Tuning a minibinder against a DUF4174 domain

A tryptophan sits in a loop of the DUF4174 domain-containing protein from Phaeodactylibacter luteus, offering a broad aromatic face to a binder. The same site includes a helix bearing proline, methionine and isoleucine, followed by a run of arginines and lysines.

The target: MQRKHCHTKATSMKYLLLSACSFLCGVAVWAQPLRAHLWESRPLILAANRADAPTLQGQLAILTQHQGEVTARDLVVYQIFPEYGLSPSGQELTPQQHAGLLKAYGPFSADQLTVVLIGKDGTVKLRQEGLVAHEALWGLIDGMPMRKIEMQREKKRHGAPGQYSGKSEQF

The starting binder, a 69-residue helical miniprotein: QESEESQDKLVDNFQELFDEMVQRKATEKELKKQAKYIDDLIDEFYSDFGPKGKKRVDKIKKKLKKILQ

A model of the two together, with the target as the first chain:
């Protein structure tokens, strides 16, 4: 069988490909938020059944209390619920972004907080049901090769990282 | 003034970072972006390495250059 049948469909295939590519490119765009974080940030996904869940609010309070350490580690927080989600800036995710995160990291527990940490390399480093203590989170991140290099870079540029961390903790 | 042990640990971290990048099976565009980032990061430390450290990290940089081509 020759490729003759493929040639007669060139116009239809081109039109179909443009439409299909637009929708498939839309799916790729749904992965864009986490792809934009590659080598820039460490996404922390907090999945809960409801925004007012006590464990979710407890986890958010921990992060707020340690904002300097969060910022120093380039953590950016996503909140994911069954029907919608919130970006690190608190804006509602598009339906495509929300669906993309559910597809990539779901399904999530129906009754527990799920915490997913994604490294700067885009891989999952932690998936845990329930609250994560800030000490455990820092210990995990500080053991990553990229974080160790970042701390060496900061030491080279500014001296000891503790000097900067101390100021951040005061705010 | 960093000890050879401290430099070896730094090179080990770059090697681990490179190995993780290769294992992830990213798209070619993403792989080149990541390879460029690692290459630039190594360059920030390059003058601080002694001869042994440079020899080790040059093997990593050679692999990165191939990806970036």
């Amino acid at each position: 069988m020759q490729r003759k049948h493929c040639h007669t469909k060139a116009t239809s295939m081109k039109y179909l490909l443009l439409s299909a590519c637009s929708f498939l490119c839309g799916v790729a765009v749904w992965a864009q938020p986490l792809r934009a974080h590659l080598w820039e940030s460490r996404p922390l996904i907090l999945a809960a059944n409801r925004a007012d869940a006590p464990t979710l609010q407890g986890q958010l309070a921990i992060l707020t209390q340690h904002q300097g350490e969060v910022t120093a580690r380039d953590l950016v927080v996503y909140q994911i619920f069954p029907e919608y989600g919130l970006s690190p800036s608190g804006q509602e995710l598009t339906p495509q972004q929300h669906a993309g995160l559910l597809k990539a990291y779901g399904p999530f527990s129906a009754d527990q907080l799920t915490v997913v940490l994604i490294g700067k390399d885009g891989t999952v480093k932690l998936r845990q049901e329930g609250l994560v203590a800030h000490e455990a989170l820092w210990g995990l991140i500080d053991g990553m090769p990229m974080r160790k290099i970042e701390m060496q870079r900061e030491k080279k540029r500014h001296g000891a990282p503790g000097q900067y961390s101390g100021k951040s903790e005061q705010f | 003034q960093e000890s050879e042990e401290s430099q070896d640990k730094l090179v080990d971290n770059f090697q681990e970072l490179f190995d993780e990048m290769v294992q992830r099976k990213a798209t070619e565009k993403e792989l080149k972006k990541q390879a460029k980032y690692i290459d630039d990061l190594i360059d920030e430390f390059y003058s601080d390495f002694g001869p042994k450290g440079k020899k080790r990290v040059d093997k990593i940089k050679k692999k990165l250059k191939k990806i970036l081509q």

All structures here were computed, as was every verdict on whether a mutation raised, lowered or preserved binding; nothing was measured.

At the start, the binder's first helix lay against the target's Pro145, Met146 and Ile149. Its second helix touched that patch too, along with the target's loop tryptophan, Trp39, and the basic run at Arg153, Lys156 and Arg157. Each variant added two mutations to the running best and was compared with it.

1. The predicted outcome of tyrosines in place of Lys33 and Glu44 was a large loss of target engagement. Both lay on the second helix. Tyr33 reached the target's Trp39, where lysine had made no steady contact. Tyr44 kept a backbone hydrogen bond to the target's Lys156 and leaned on Arg153, but could not reproduce glutamate's salt bridges to Arg153 and Arg157. The pose shifted, and the lost charge pairing was a plausible cause.

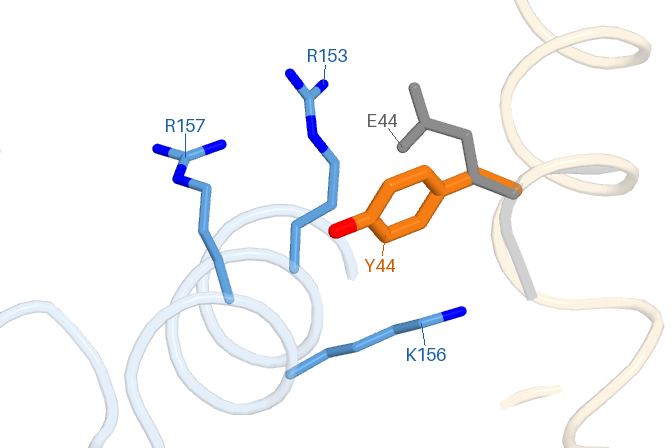
Tyrosine in place of Glu44 beside the target's Arg153, Lys156 and Arg157, with the old side chain gray, the new one orange and target residues blue. Each close-up shows one of several predicted models, with close polar atoms joined by dashes; the text goes by what most predictions agree on, which may be fewer bonds.

2. In the variant with arginine in place of Lys33 and leucine in place of Glu44, predicted recognition of the target was far poorer. No reliable pose emerged, so there were no new contacts to inspect. Arginine preserved the charge at 33, whereas leucine removed an acid facing the target's arginines, making it the likelier culprit.

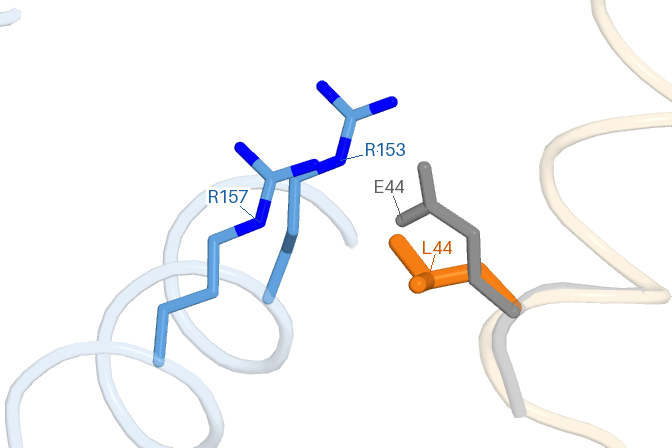
Leucine in place of Glu44, shown with the target's Arg153 and Arg157.

3. With valine in place of Tyr37 and leucine in place of Glu44, the binder was predicted to fall far short of the running best. Again it could not be placed with confidence. Besides dropping the acid, this variant removed a second-helix ring that had rested on the target's Trp39 and Met146. Valine is much shorter and less suited to helices, so either mutation could have hurt.

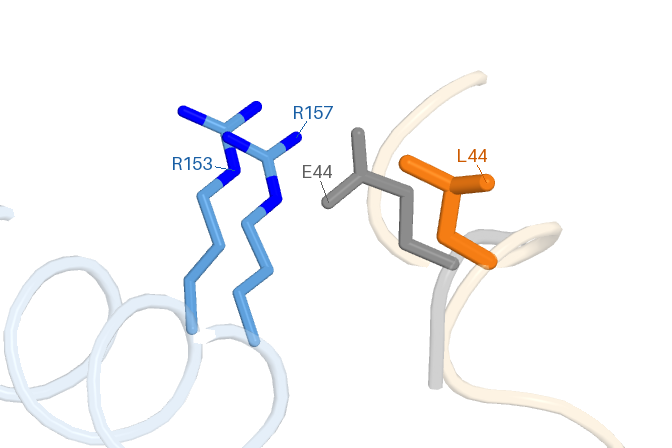
Leucine in place of Glu44, with target residues Arg153 and Arg157.

4. Serine in place of Asn13, with isoleucine in place of Leu68, brought a predicted improvement in engagement. On the first helix, Asn13 had touched the target's Pro145, Lys148 and Ile149; serine gave up Lys148, while the binder's Phe45 gained contact with the target's Lys156. Position 68, on the third helix, had no steady target contact either way. A smaller side chain at 13 may have eased the fit, though it was not tested alone. This variant became the running best.

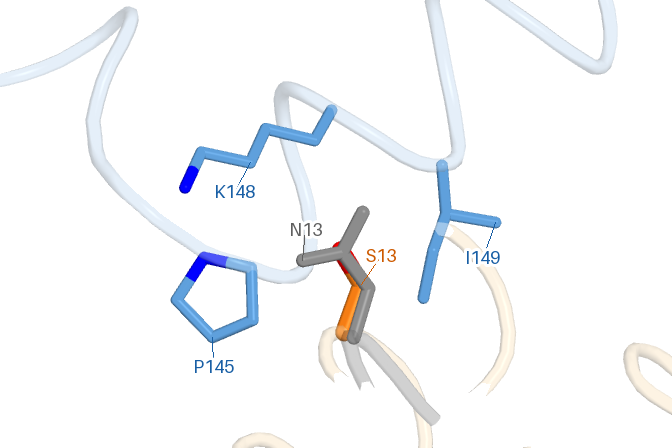
Serine in place of Asn13 beside the target's Pro145, Lys148 and Ile149.

5. In the variant with isoleucine in place of Lys9 and phenylalanine in place of Tyr37, modelled recognition was better. Ile9, on the first helix, met the target's Gln152, where lysine had found no steady partner. Phe37 retained the contacts with the target's Trp39 and Met146, without a hydroxyl. As the pose shifted, the binder's Ser6 formed hydrogen bonds to the target's Gln152 and Lys155, and its Leu17 reached Ile149.

These gains apparently outweighed the loss of Arg24's hydrogen bond to the target's Asp121 backbone, Gln34's packing against Trp39 and Glu44's salt bridge to Arg157. Both mutations were carried forward.

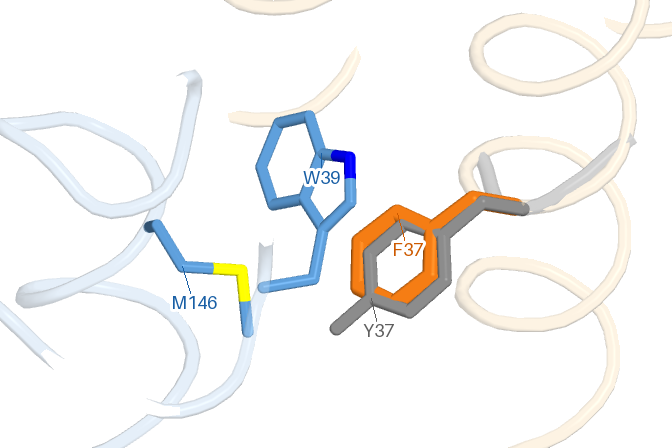
Phenylalanine in place of Tyr37 beside the target's Trp39 and Met146.

6. Given phenylalanine in place of Glu2 and histidine in place of Gln34, the binder was predicted to perform like the running best. Phe2, in the N-terminal loop, settled against the target's Lys156, and His34, on the second helix, against Trp39; the old residues had only grazed them. Arg24 regained its backbone hydrogen bond, but Leu17 lost the target's Trp39, so gains and losses may have cancelled. Neither mutation was kept.

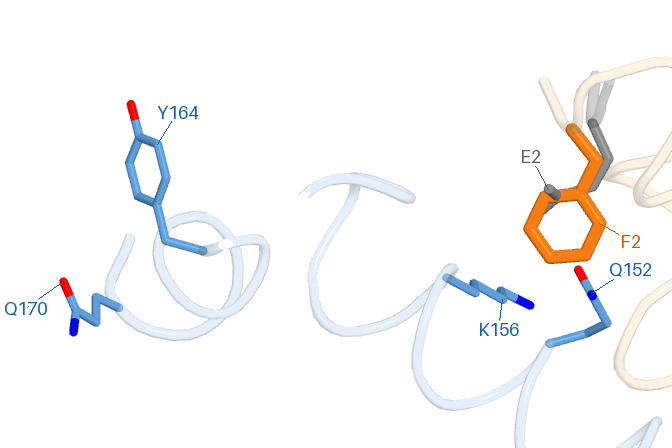
Phenylalanine in place of Glu2, with the target's Gln152, Lys156, Tyr164 and Gln170.

7. The computed outcome of aspartate in place of Ser6 and histidine in place of Gln34 was essentially no change. Asp6 kept the hydrogen bond to the target's Gln152 and turned the one with Lys155 into a salt bridge, which on an exposed surface need not be worth more. His34 again touched the target's Trp39 as Leu17 lost it. The running best stood.

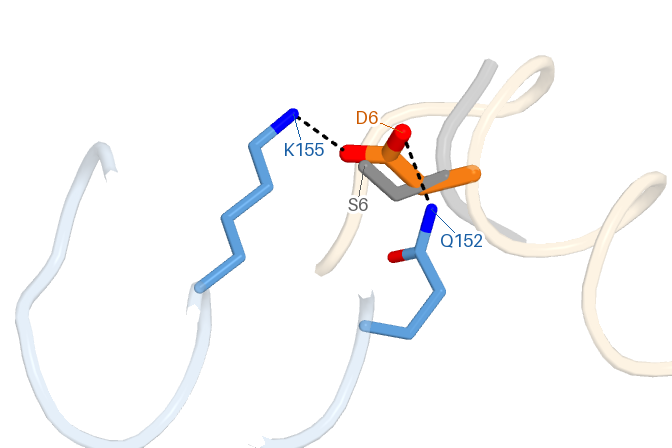
Aspartate in place of Ser6 beside the target's Gln152 and Lys155.

8. In the variant with alanine in place of Gln23 and aspartate in place of Glu30, predicted recognition was intact. Position 23, on the first helix, had no steady target contact before or after. Glu30, on the second, had lain against the target's Trp30, and the shorter aspartate did not, suggesting that this contact was dispensable. The pair was not retained.

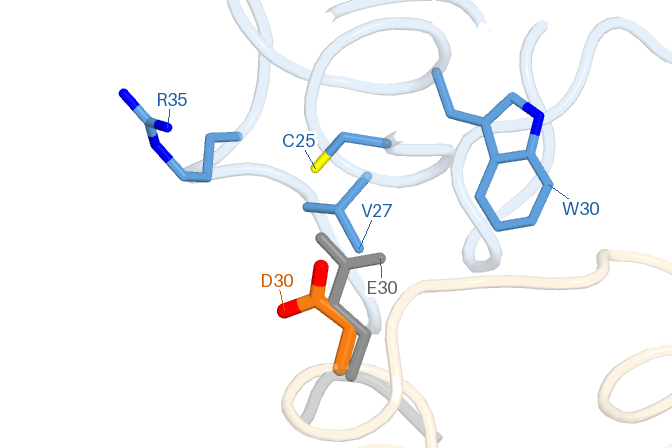
Aspartate in place of Glu30, with the target's Cys25, Val27, Trp30 and Arg35.

9. Histidine in place of Gln34, with glutamate in place of Lys63, left the binder level with the running best in the prediction. Position 63, on the third helix, stayed off the interface. His34 once more gained the target's Trp39 while Leu17 lost it, and the binder's Arg24 traded its packing and salt bridge with the target's Asp121 for a backbone hydrogen bond. These looked like even exchanges, and nothing was carried forward.

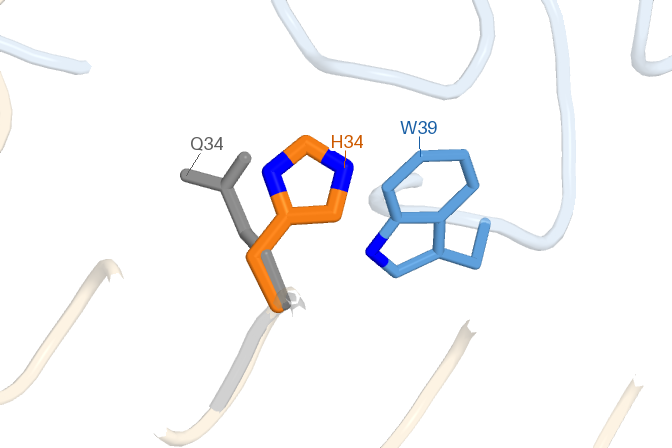
Histidine in place of Gln34 beside the target's Trp39.

10. For phenylalanine in place of Glu2 and asparagine in place of Lys25, the expected effect on engagement was neutral. Phe2 again lay along the target's Lys156, while loop position 25 made no steady contact in either form. The binder's Lys33 no longer sat close to the target's like-charged Arg35, yet even that brought no clear benefit. The running best remained.

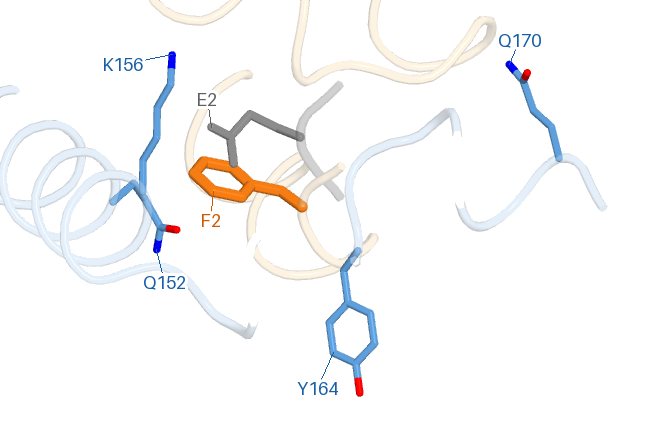
Phenylalanine in place of Glu2 near target residues Gln152, Lys156, Tyr164 and Gln170.

11. In the variant with arginine in place of Ile9 and leucine in place of Glu30, predicted recognition was poorer. Arg9 lost the target's Gln152, and Leu30 lost Trp30. Ser6's hydrogen bonds and Leu17's contact with the target's Ile149 also vanished, although Glu44 recovered Arg157. Since the Trp30 contact had already seemed expendable, the likelier problem was a positive charge returning to position 9, near the target's basic helix.

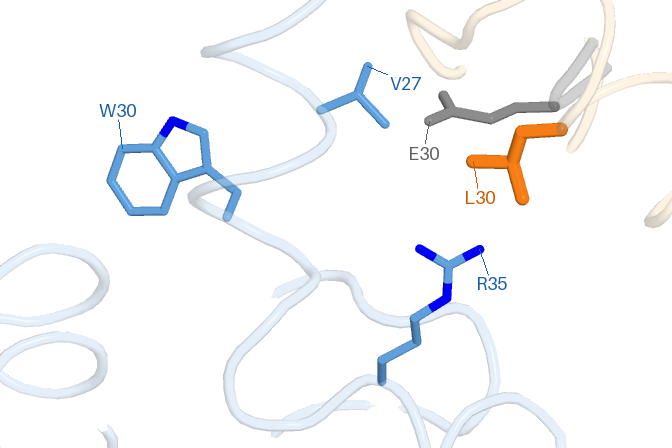
Leucine in place of Glu30, with the target's Val27, Trp30 and Arg35.

12. With glutamate in place of Gln1 and glutamine in place of Glu30, the binder was computed to match the running best. The N-terminal residue had no steady partner either way. Gln30 let go of the target's Trp30, Arg24 left the target's Thr123, and Lys33 was no longer close to Arg35. Position 30 evidently did not need its charge. Neither mutation was adopted.

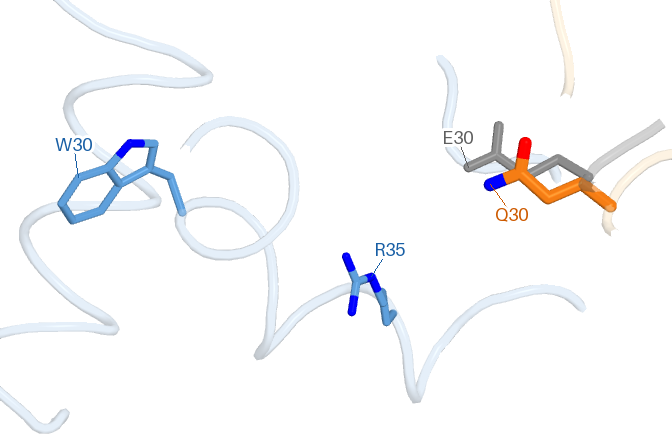
Glutamine in place of Glu30, with the target's Trp30 and Arg35.

13. The modelled outcome of tyrosines in place of Ser13 and Gln34 was a large loss. Tyr13 touched the target's Lys148 and Ile149 but left Pro145, while Tyr34 rested on Trp39. The pose shifted, and new contacts with the target's Asp121, Arg35 and Arg157 came as Ser6 and Ile9 lost their partners. A ring at 13 may have levered the first helix away, though Tyr34 could share the blame.

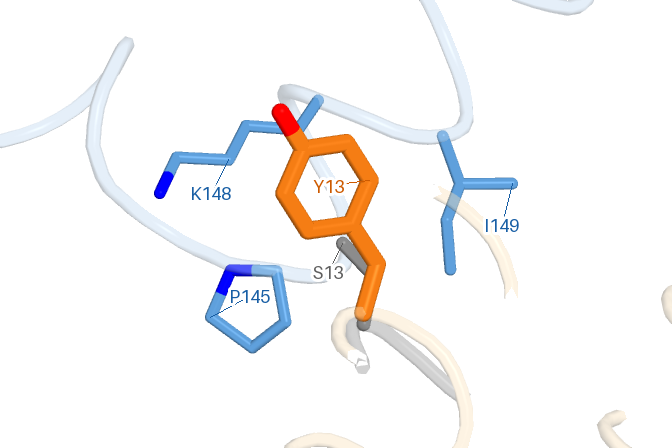
Tyrosine in place of Ser13 beside the target's Pro145, Lys148 and Ile149.

14. In the variant with glutamate in place of Lys33 and methionine in place of Glu44, computed recognition was poorer. Glu33 removed a like-charge pairing with the target's Arg35 but only brushed that residue. Met44 scarcely reached the target's Arg153, where glutamate had formed a salt bridge. The pose shifted and Leu17 lost the target's Trp39. The result again pointed to the value of an acid at 44.

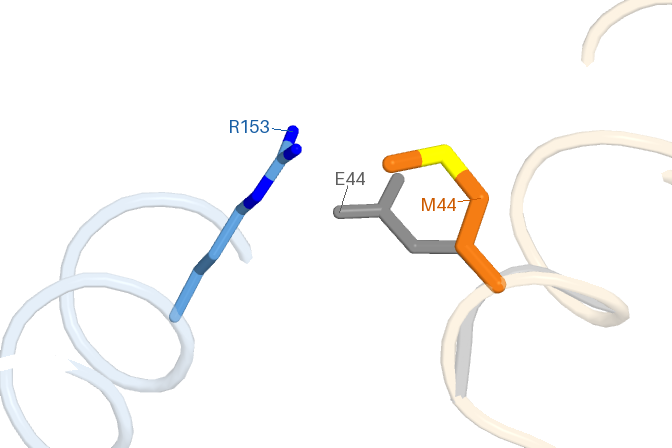
Methionine in place of Glu44 beside the target's Arg153.

15. Carrying arginine in place of Glu30 and tyrosine in place of Phe45, the binder was predicted to underperform the running best by a wide margin. Arg30 still touched the target's Trp30 but brought positive charge close to Arg35. Tyr45 kept the second helix's contacts with the target's Ile149 and Arg153, adding a hydrogen bond to the latter. In the shifted pose Glu16 paired with the target's Lys148, but Ser6 lost Lys155, Leu17 lost Trp39 and Phe37 lost Met146. Charge repulsion or the extra hydroxyl could have been responsible.

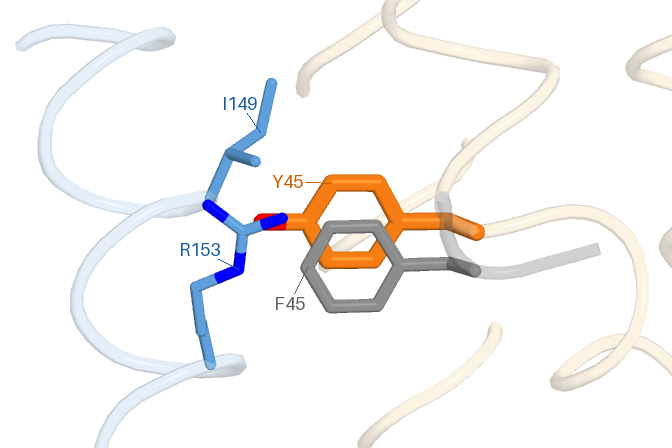
Tyrosine in place of Phe45 beside the target's Ile149 and Arg153.

16. Asparagine in place of Glu20, with lysine in place of Leu41, gave a large predicted loss of engagement. The binder took a different pose altogether. Glu20, on the first helix, had sat near the target's like-charged Asp121; Asn20 instead met the target's Gly26 and Trp30. Leu41, on the second, had covered the target's Met146 and Ile149, whereas Lys41 hydrogen-bonded to the Trp39 backbone and formed a salt bridge with the target's Glu40. The nonpolar patch probably could not accommodate a charge.

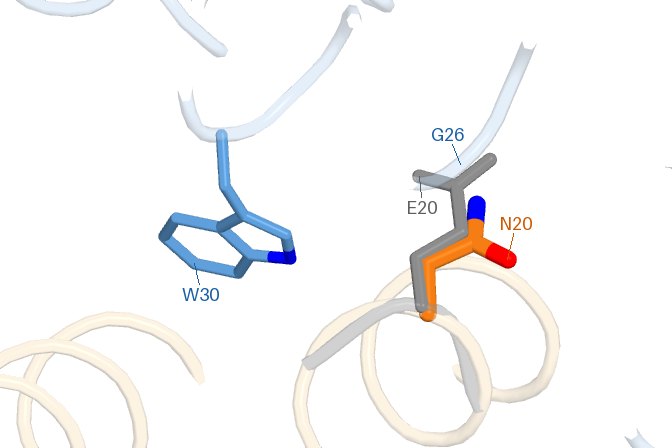
Asparagine in place of Glu20, with the target's Gly26 and Trp30.

The best design overall was variant 5, carrying Ile9, Ser13, Phe37 and Ile68. It had a confidently modelled interface and was predicted to bind far better than the start.

Its sequence: QESEESQDILVDSFQELFDEMVQRKATEKELKKQAKFIDDLIDEFYSDFGPKGKKRVDKIKKKLKKIIQ

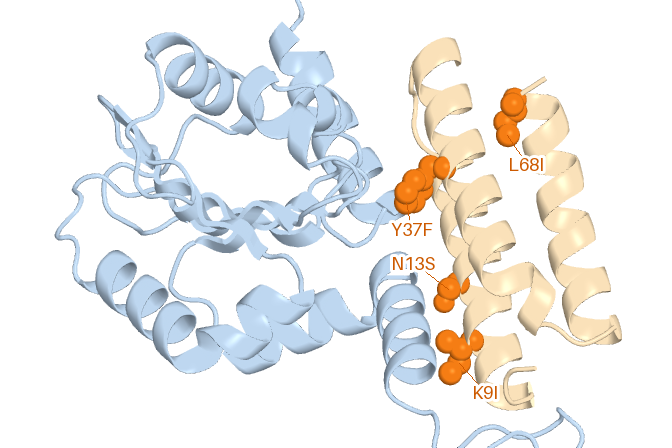
The final complex, with the target pale blue, the binder pale orange and side chains that differ from the start as orange spheres.

For this target, the predictions favored nonpolar cover over Trp39, Pro145, Met146 and Ile149, supplied by the binder's Leu10, Phe14, Leu17, Phe37, Leu41 and Phe45. Along the first helix, they favored a small hydrogen-bonding residue at 6, isoleucine at 9 and a small side chain at 13. Acids at 44 and 48 paired with the target's Arg153 and Lys156, and the binder's Arg24 with Asp121. Added rings at 2 and 34 earned no clear gain, and position 30 tolerated aspartate or glutamine.

Because mutations came in pairs, the cautions are inferences. The predictions argued most consistently against giving up the acid at 44, and also against positive charge at 9, 30 or 41, valine at 37, and tyrosine at 13 or 45.